Researcher: A phenylalanine stands out at this site, a greasy ring on a helix rich in charged residues. The target is a DUF433 domain-containing protein from Anaerolinea sp.

Target sequence: MVMATGTSIQTLIESIPGVYGGTPRLARSGLPILQLAADYESGMRLAEFHEAYPEIDDESLHAGIAYYLLNRAAIDEELRVRREEALADFAECEARRAAESA

Starting minibinder: MAVEVLRQAVRSYRRGLAFLKRRKGKDPKRSYNIALNFLIFLTDLIDDFKGDEDPEVKALLKALKELARDTFELLREIEEQ

Modeller: That is the target's Phe90, which faces binder helices 2 and 3. Every structure and outcome here is a computed prediction, with no laboratory measurement behind it.

Researcher: Does methionine in place of Ser12, on helix 1, make this a better binder?

Modeller: Yes, a far better one by prediction, and it becomes the parent sequence. Ser12 hydrogen-bonds to target Glu55, whereas methionine rests against target Leu31 and Tyr53. Covering that nonpolar patch is probably worth more than the polar bond. Binder Gln8 and Tyr13 also gain hydrogen bonds.

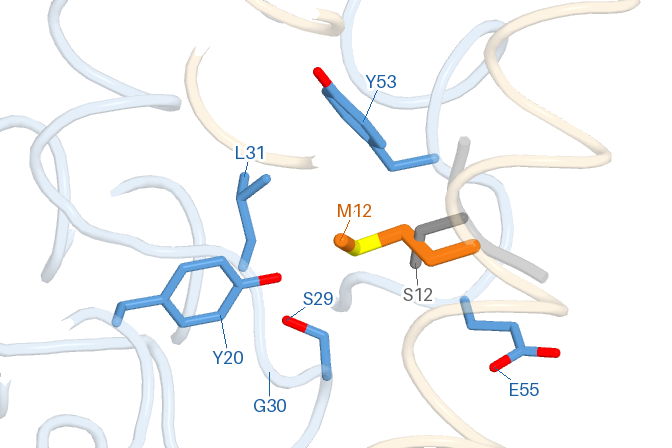
Methionine in place of Ser12 near target Leu31, Tyr53 and Glu55, with the old side chain gray, the new one orange and target residues blue. Throughout, dashed lines are the polar contacts of just the one model drawn; some don't hold up in repeat predictions, and the text doesn't count them.

Researcher: On helix 2, take valine for Leu36, isoleucine for Phe38 and glutamate for Asp48. Does that variant gain or lose affinity?

Modeller: It loses predicted affinity, so the parent stays. Leu36 lies against target Ala86 and Leu87, while the shorter valine only grazes that helix. Isoleucine loosens the contact with target Tyr53. Glutamate keeps the hydrogen bonds to the backbone of target Tyr20 and Gly21 but leaves Gly18. Poorer packing may be responsible, though no mutation can be singled out.

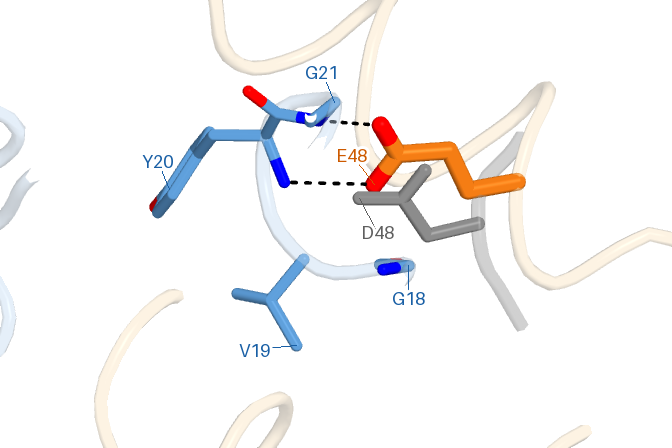
Glutamate in place of Asp48, with target Gly18, Val19, Tyr20 and Gly21.

Researcher: Will glutamine in place of Arg76, on helix 3, let the binder engage more strongly?

Modeller: No, about as strongly in the model, and it isn't kept. Both side chains touch target Phe90. Glutamine removes a positive charge near target Arg97, but that repulsion apparently costs little.

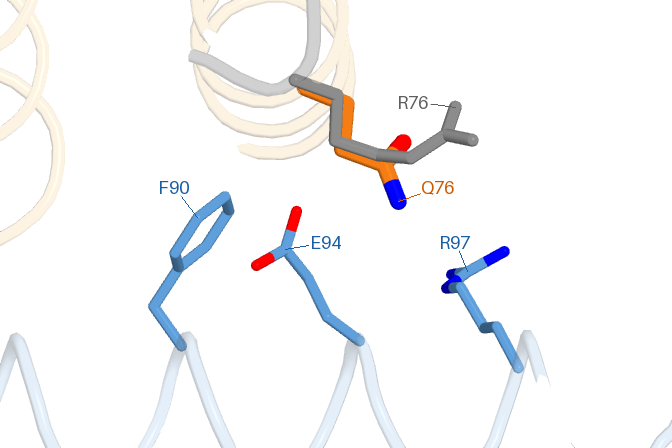
Glutamine in place of Arg76, with target Phe90, Glu94 and Arg97.

Researcher: Assume leucine replaces Gly16 on helix 1, while lysine replaces Asn37 and tyrosine replaces Phe38 on helix 2. How does binding respond?

Modeller: It's predicted to drop sharply, and we keep the parent. The model cannot place this binder reliably, so there are no new contacts to read. In the parent, Gly16 just brushes target Ala52, Phe38 meets target Tyr53, and Asn37 hydrogen-bonds to target Asp39, Ser42, Arg83 and the Ala38 backbone. Each replacement is larger, so crowding is plausible at any of them.

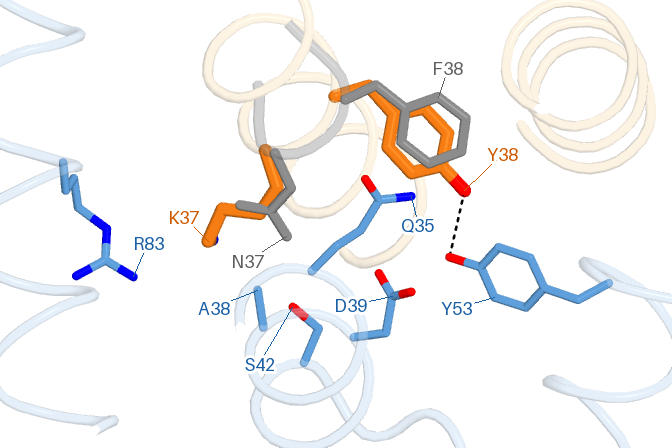
Lysine in place of Asn37 and tyrosine in place of Phe38, with target Gln35, Ala38, Asp39, Ser42, Tyr53 and Arg83.

Researcher: Tell me what arginine in place of Asn37, alone, does to affinity.

Modeller: It lowers predicted affinity greatly and is set aside. Again no dependable complex emerges. Asparagine's compact amide both donates and accepts hydrogen bonds. A long, positive side chain probably cannot fit that network, particularly beside target Arg83, and the same could apply to lysine.

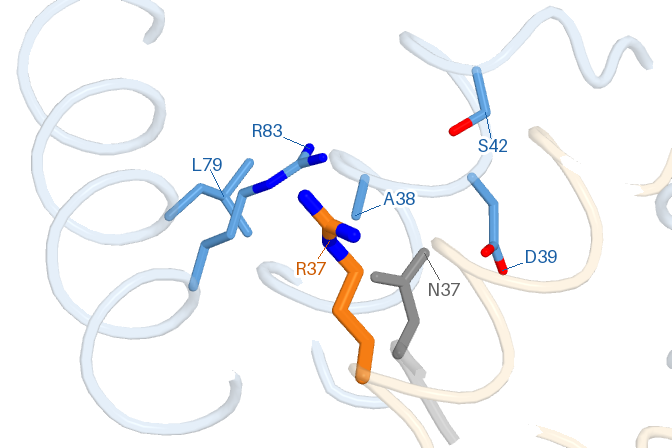
Arginine in place of Asn37, with target Ala38, Asp39, Ser42 and Arg83.

Researcher: Is isoleucine in place of Met12 harmful or helpful?

Modeller: Harmful, the prediction says, so methionine stays. Isoleucine still touches target Leu31 and Tyr53 and adds Ser29, but binder Gln8 and Tyr13 lose hydrogen bonds. Being nonpolar seems insufficient here. Perhaps branching near the backbone shifts the helix, while flexible methionine adapts.

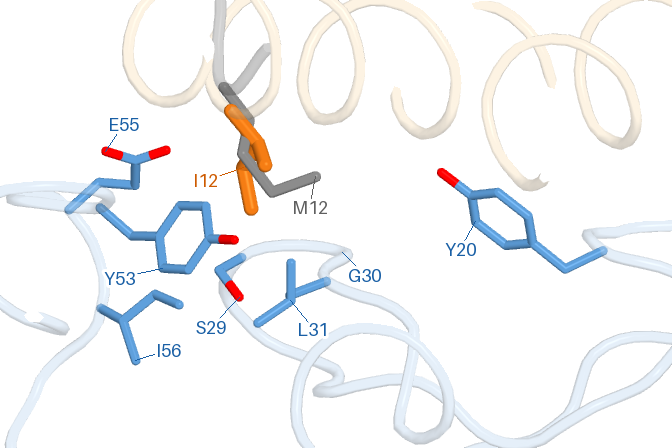
Isoleucine in place of Met12, with target Ser29, Leu31 and Tyr53.

Researcher: Does phenylalanine in place of Asn33, on helix 2, improve the binder?

Modeller: No, it's predicted to be much worse, and the parent stands. The ring leans on target Ala38 and Arg83 but cannot reproduce asparagine's hydrogen bond to Arg83. Binder Asn37 also loses its bond to the Ala38 backbone, suggesting that bulk disturbs this polar cluster.

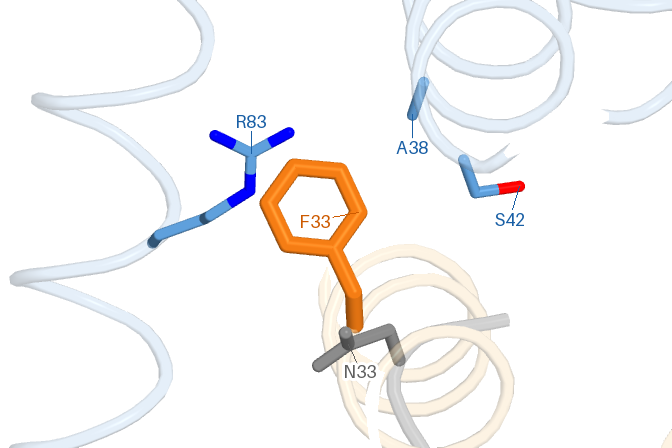
Phenylalanine in place of Asn33, with target Ala38, Ser42 and Arg83.

Researcher: Is affinity gained or lost with methionine for Tyr32 and tyrosine for Phe41 on helix 2, plus leucine for Phe72 on helix 3?

Modeller: Much is lost in the prediction, so none carries forward. Tyr32 skims target Leu87 and Phe90, whereas methionine finds no lasting contact. Leucine keeps target Phe90 but loses Cys93. Tyr41, like phenylalanine, sits against target Leu34 and Gln35, and also reaches Arg82. Its hydroxyl may be awkward there, but these effects can't be separated.

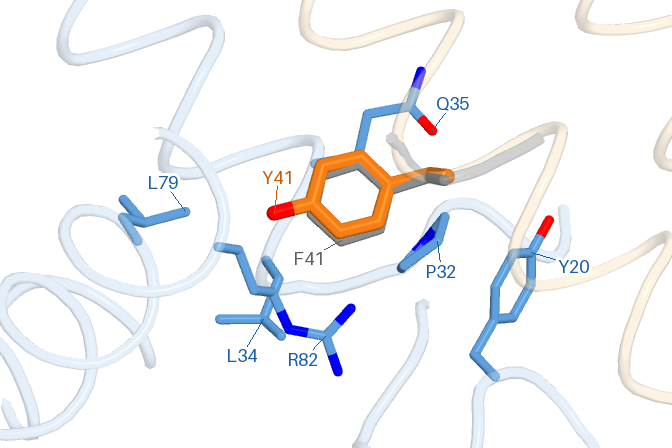
Tyrosine in place of Phe41, with target Leu34, Gln35 and Arg82.

Researcher: With lysine in place of Arg30, on helix 2, will the binder hold more strongly?

Modeller: Yes, more strongly by prediction, making this the new parent sequence. Lysine retains the salt bridge to target Glu48 and the hydrogen bond to the Gly43 backbone, while giving up Ser42. Its smaller tip might fit more comfortably, but the contacts don't explain the gain.

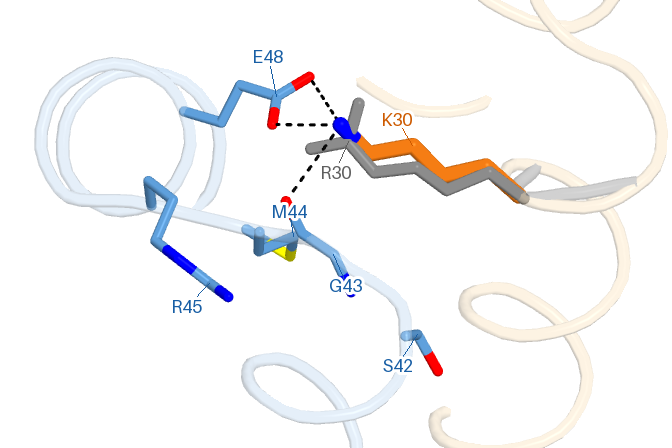
Lysine in place of Arg30, with target Ser42, Gly43 and Glu48.

Researcher: Assume asparagine replaces Phe19 on helix 1, and tyrosines replace Phe41 and helix 3's Glu79. Which way does binding move?

Modeller: It's predicted to fall steeply, and all three are discarded. No trustworthy arrangement is found. In the parent, Phe19 covers target Glu48, Glu51 and Ala52, Phe41 meets target Leu34, Gln35 and Arg82, and Glu79 hardly reaches target Phe90. Altering both well-seated rings could be costly, though this round cannot assign blame.

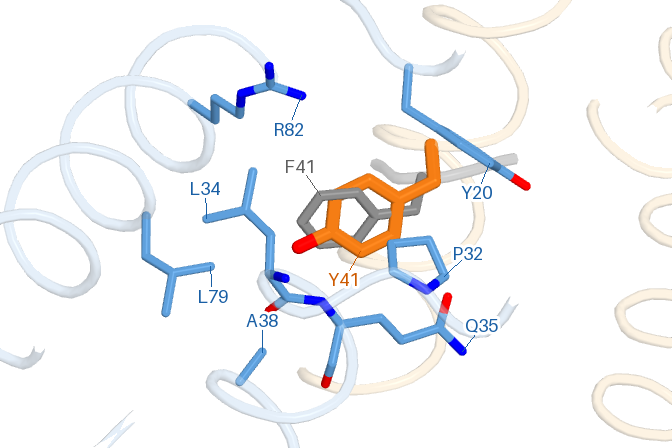
Tyrosine in place of Phe41, with target Leu34, Gln35 and Arg82.

Researcher: Tell me the effect on affinity of tyrosine for Phe19, leucine for Ile34 on helix 2, and lysine for Phe72.

Modeller: Together they raise predicted affinity, and all enter the parent sequence. Tyrosine preserves the ring's packing and adds a hydrogen bond to target Glu48. Leucine keeps isoleucine's contact with target Met44 and extends to Asp39 and Ser42. Lysine still lies against target Phe90, presumably through its hydrocarbon stem, but loses Cys93. The credit belongs to the set.

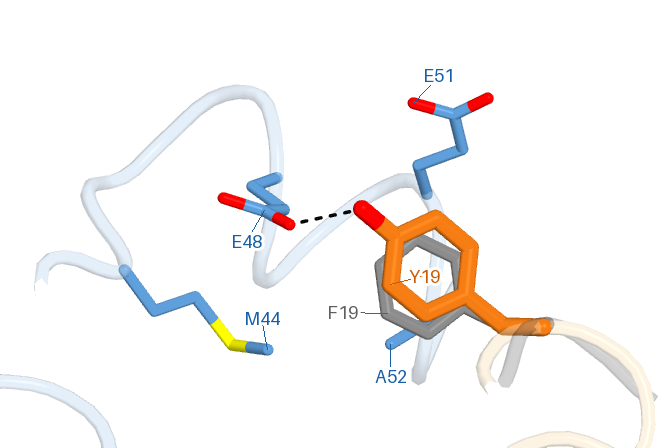
Tyrosine in place of Phe19, with target Met44, Glu48, Glu51 and Ala52.

Researcher: Is isoleucine in place of Leu75, on helix 3, harmful or helpful?

Modeller: Neither, apparently: predicted binding is level, and leucine stays. Both touch target Phe90, which seems to accept either nonpolar shape. Binder Leu36 slips off target Ala86 without evident cost.

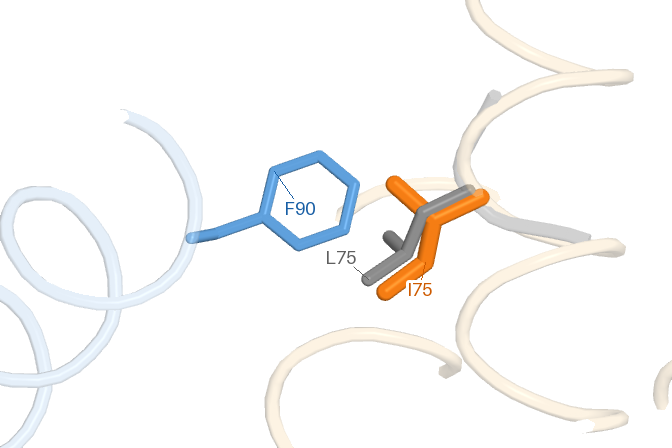
Isoleucine in place of Leu75, with target Phe90.

Researcher: Does methionine in place of Glu79 make a better binder?

Modeller: No, it's predicted to be no different, so the parent is unchanged. Methionine settles against target Phe90, which glutamate scarcely reaches, and binder Tyr32 gains target Leu87. However, binder Leu36 loses target Ala86, so the changes may cancel.

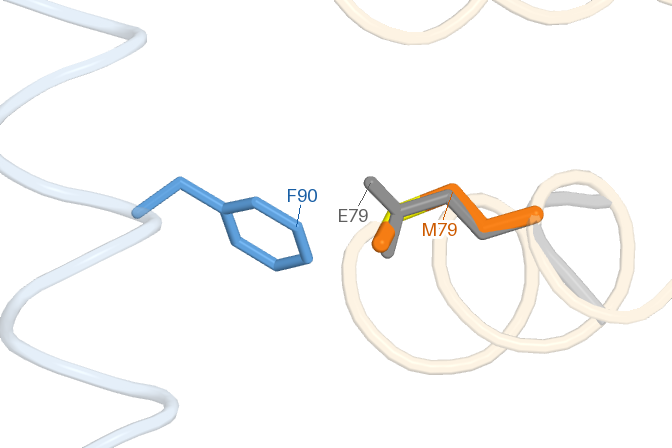
Methionine in place of Glu79, with target Phe90.

Researcher: Explain whether asparagine in place of Tyr19 gains or loses affinity.

Modeller: It loses a great deal of predicted affinity, and tyrosine is retained. Asparagine still touches target Glu51 and Ala52 but neither packs against Glu48 nor hydrogen-bonds to it. Since phenylalanine also serves here, the ring's reach and broad surface probably matter. That may contribute to the earlier result with Asn19 too.

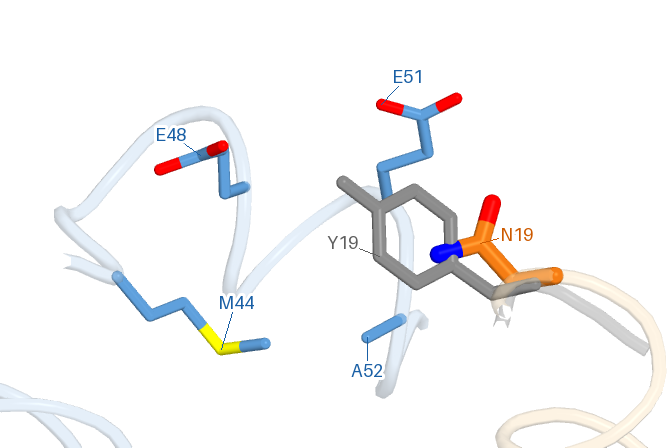
Asparagine in place of Tyr19, with target Glu48, Glu51 and Ala52.

Researcher: Will leucine in place of Phe38 strengthen the engagement?

Modeller: No, modelled binding is about as strong, and we leave it out. In this parent the phenylalanine only brushes target Gln35 and Tyr53, as does leucine, so there seems little to lose.

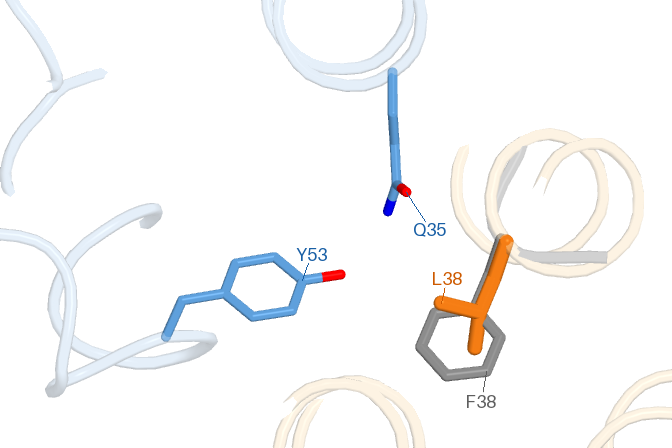
Leucine in place of Phe38, with target Gln35 and Tyr53.

Researcher: Assume phenylalanine replaces Arg22, on helix 1. What happens to binding?

Modeller: It's predicted to stay level, and the mutation isn't adopted. Arginine makes only glancing contact with target Glu51, and phenylalanine finds no steady partner. The position appears peripheral.

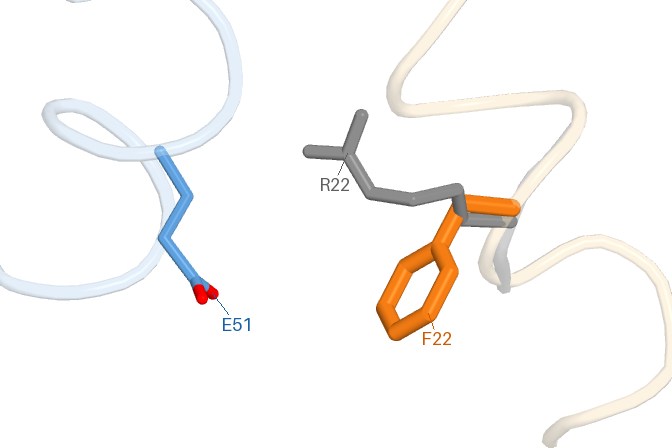
Phenylalanine in place of Arg22, with target Glu51.

Researcher: Which design comes out best?

Modeller: The one carrying Met12, Tyr19, Lys30, Leu34 and Lys72. It is predicted to bind far better than the start, with a confidently modelled interface.

Its sequence: MAVEVLRQAVRMYRRGLAYLKRRKGKDPKKSYNLALNFLIFLTDLIDDFKGDEDPEVKALLKALKELARDTKELLREIEEQ

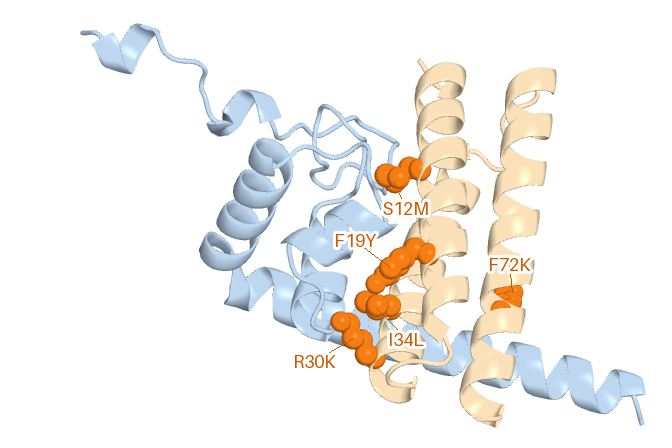
The whole final complex, with the target pale blue, the binder pale orange and side chains that differ from the start as orange spheres.

Researcher: What does this target want from a binder?

Modeller: On helix 1, the predictions favor flexible, nonpolar methionine at 12 against target Leu31 and Tyr53, and an aromatic ring at 19 over target Glu48, Glu51 and Ala52. On helix 2, they favor lysine at 30 near target Glu48 and compact asparagines at 33 and 37, bonding to target Arg83, Asp39 and Ser42.

The best design also packs Leu34, Leu36 and Phe41 against the target's helices, holds its Tyr20 loop with Asp48, and sets Lys72 on its Phe90, although none of these is varied alone. Binder positions 22, 38, 75, 76 and 79 tolerate the single mutations tried, without predicted gain.

The predictions argue against isoleucine or serine at 12, a small polar residue at 19, a bulky ring at 33 and a long, positive side chain at 37. Tyrosine at 41 is suspect, but appears only alongside other mutations.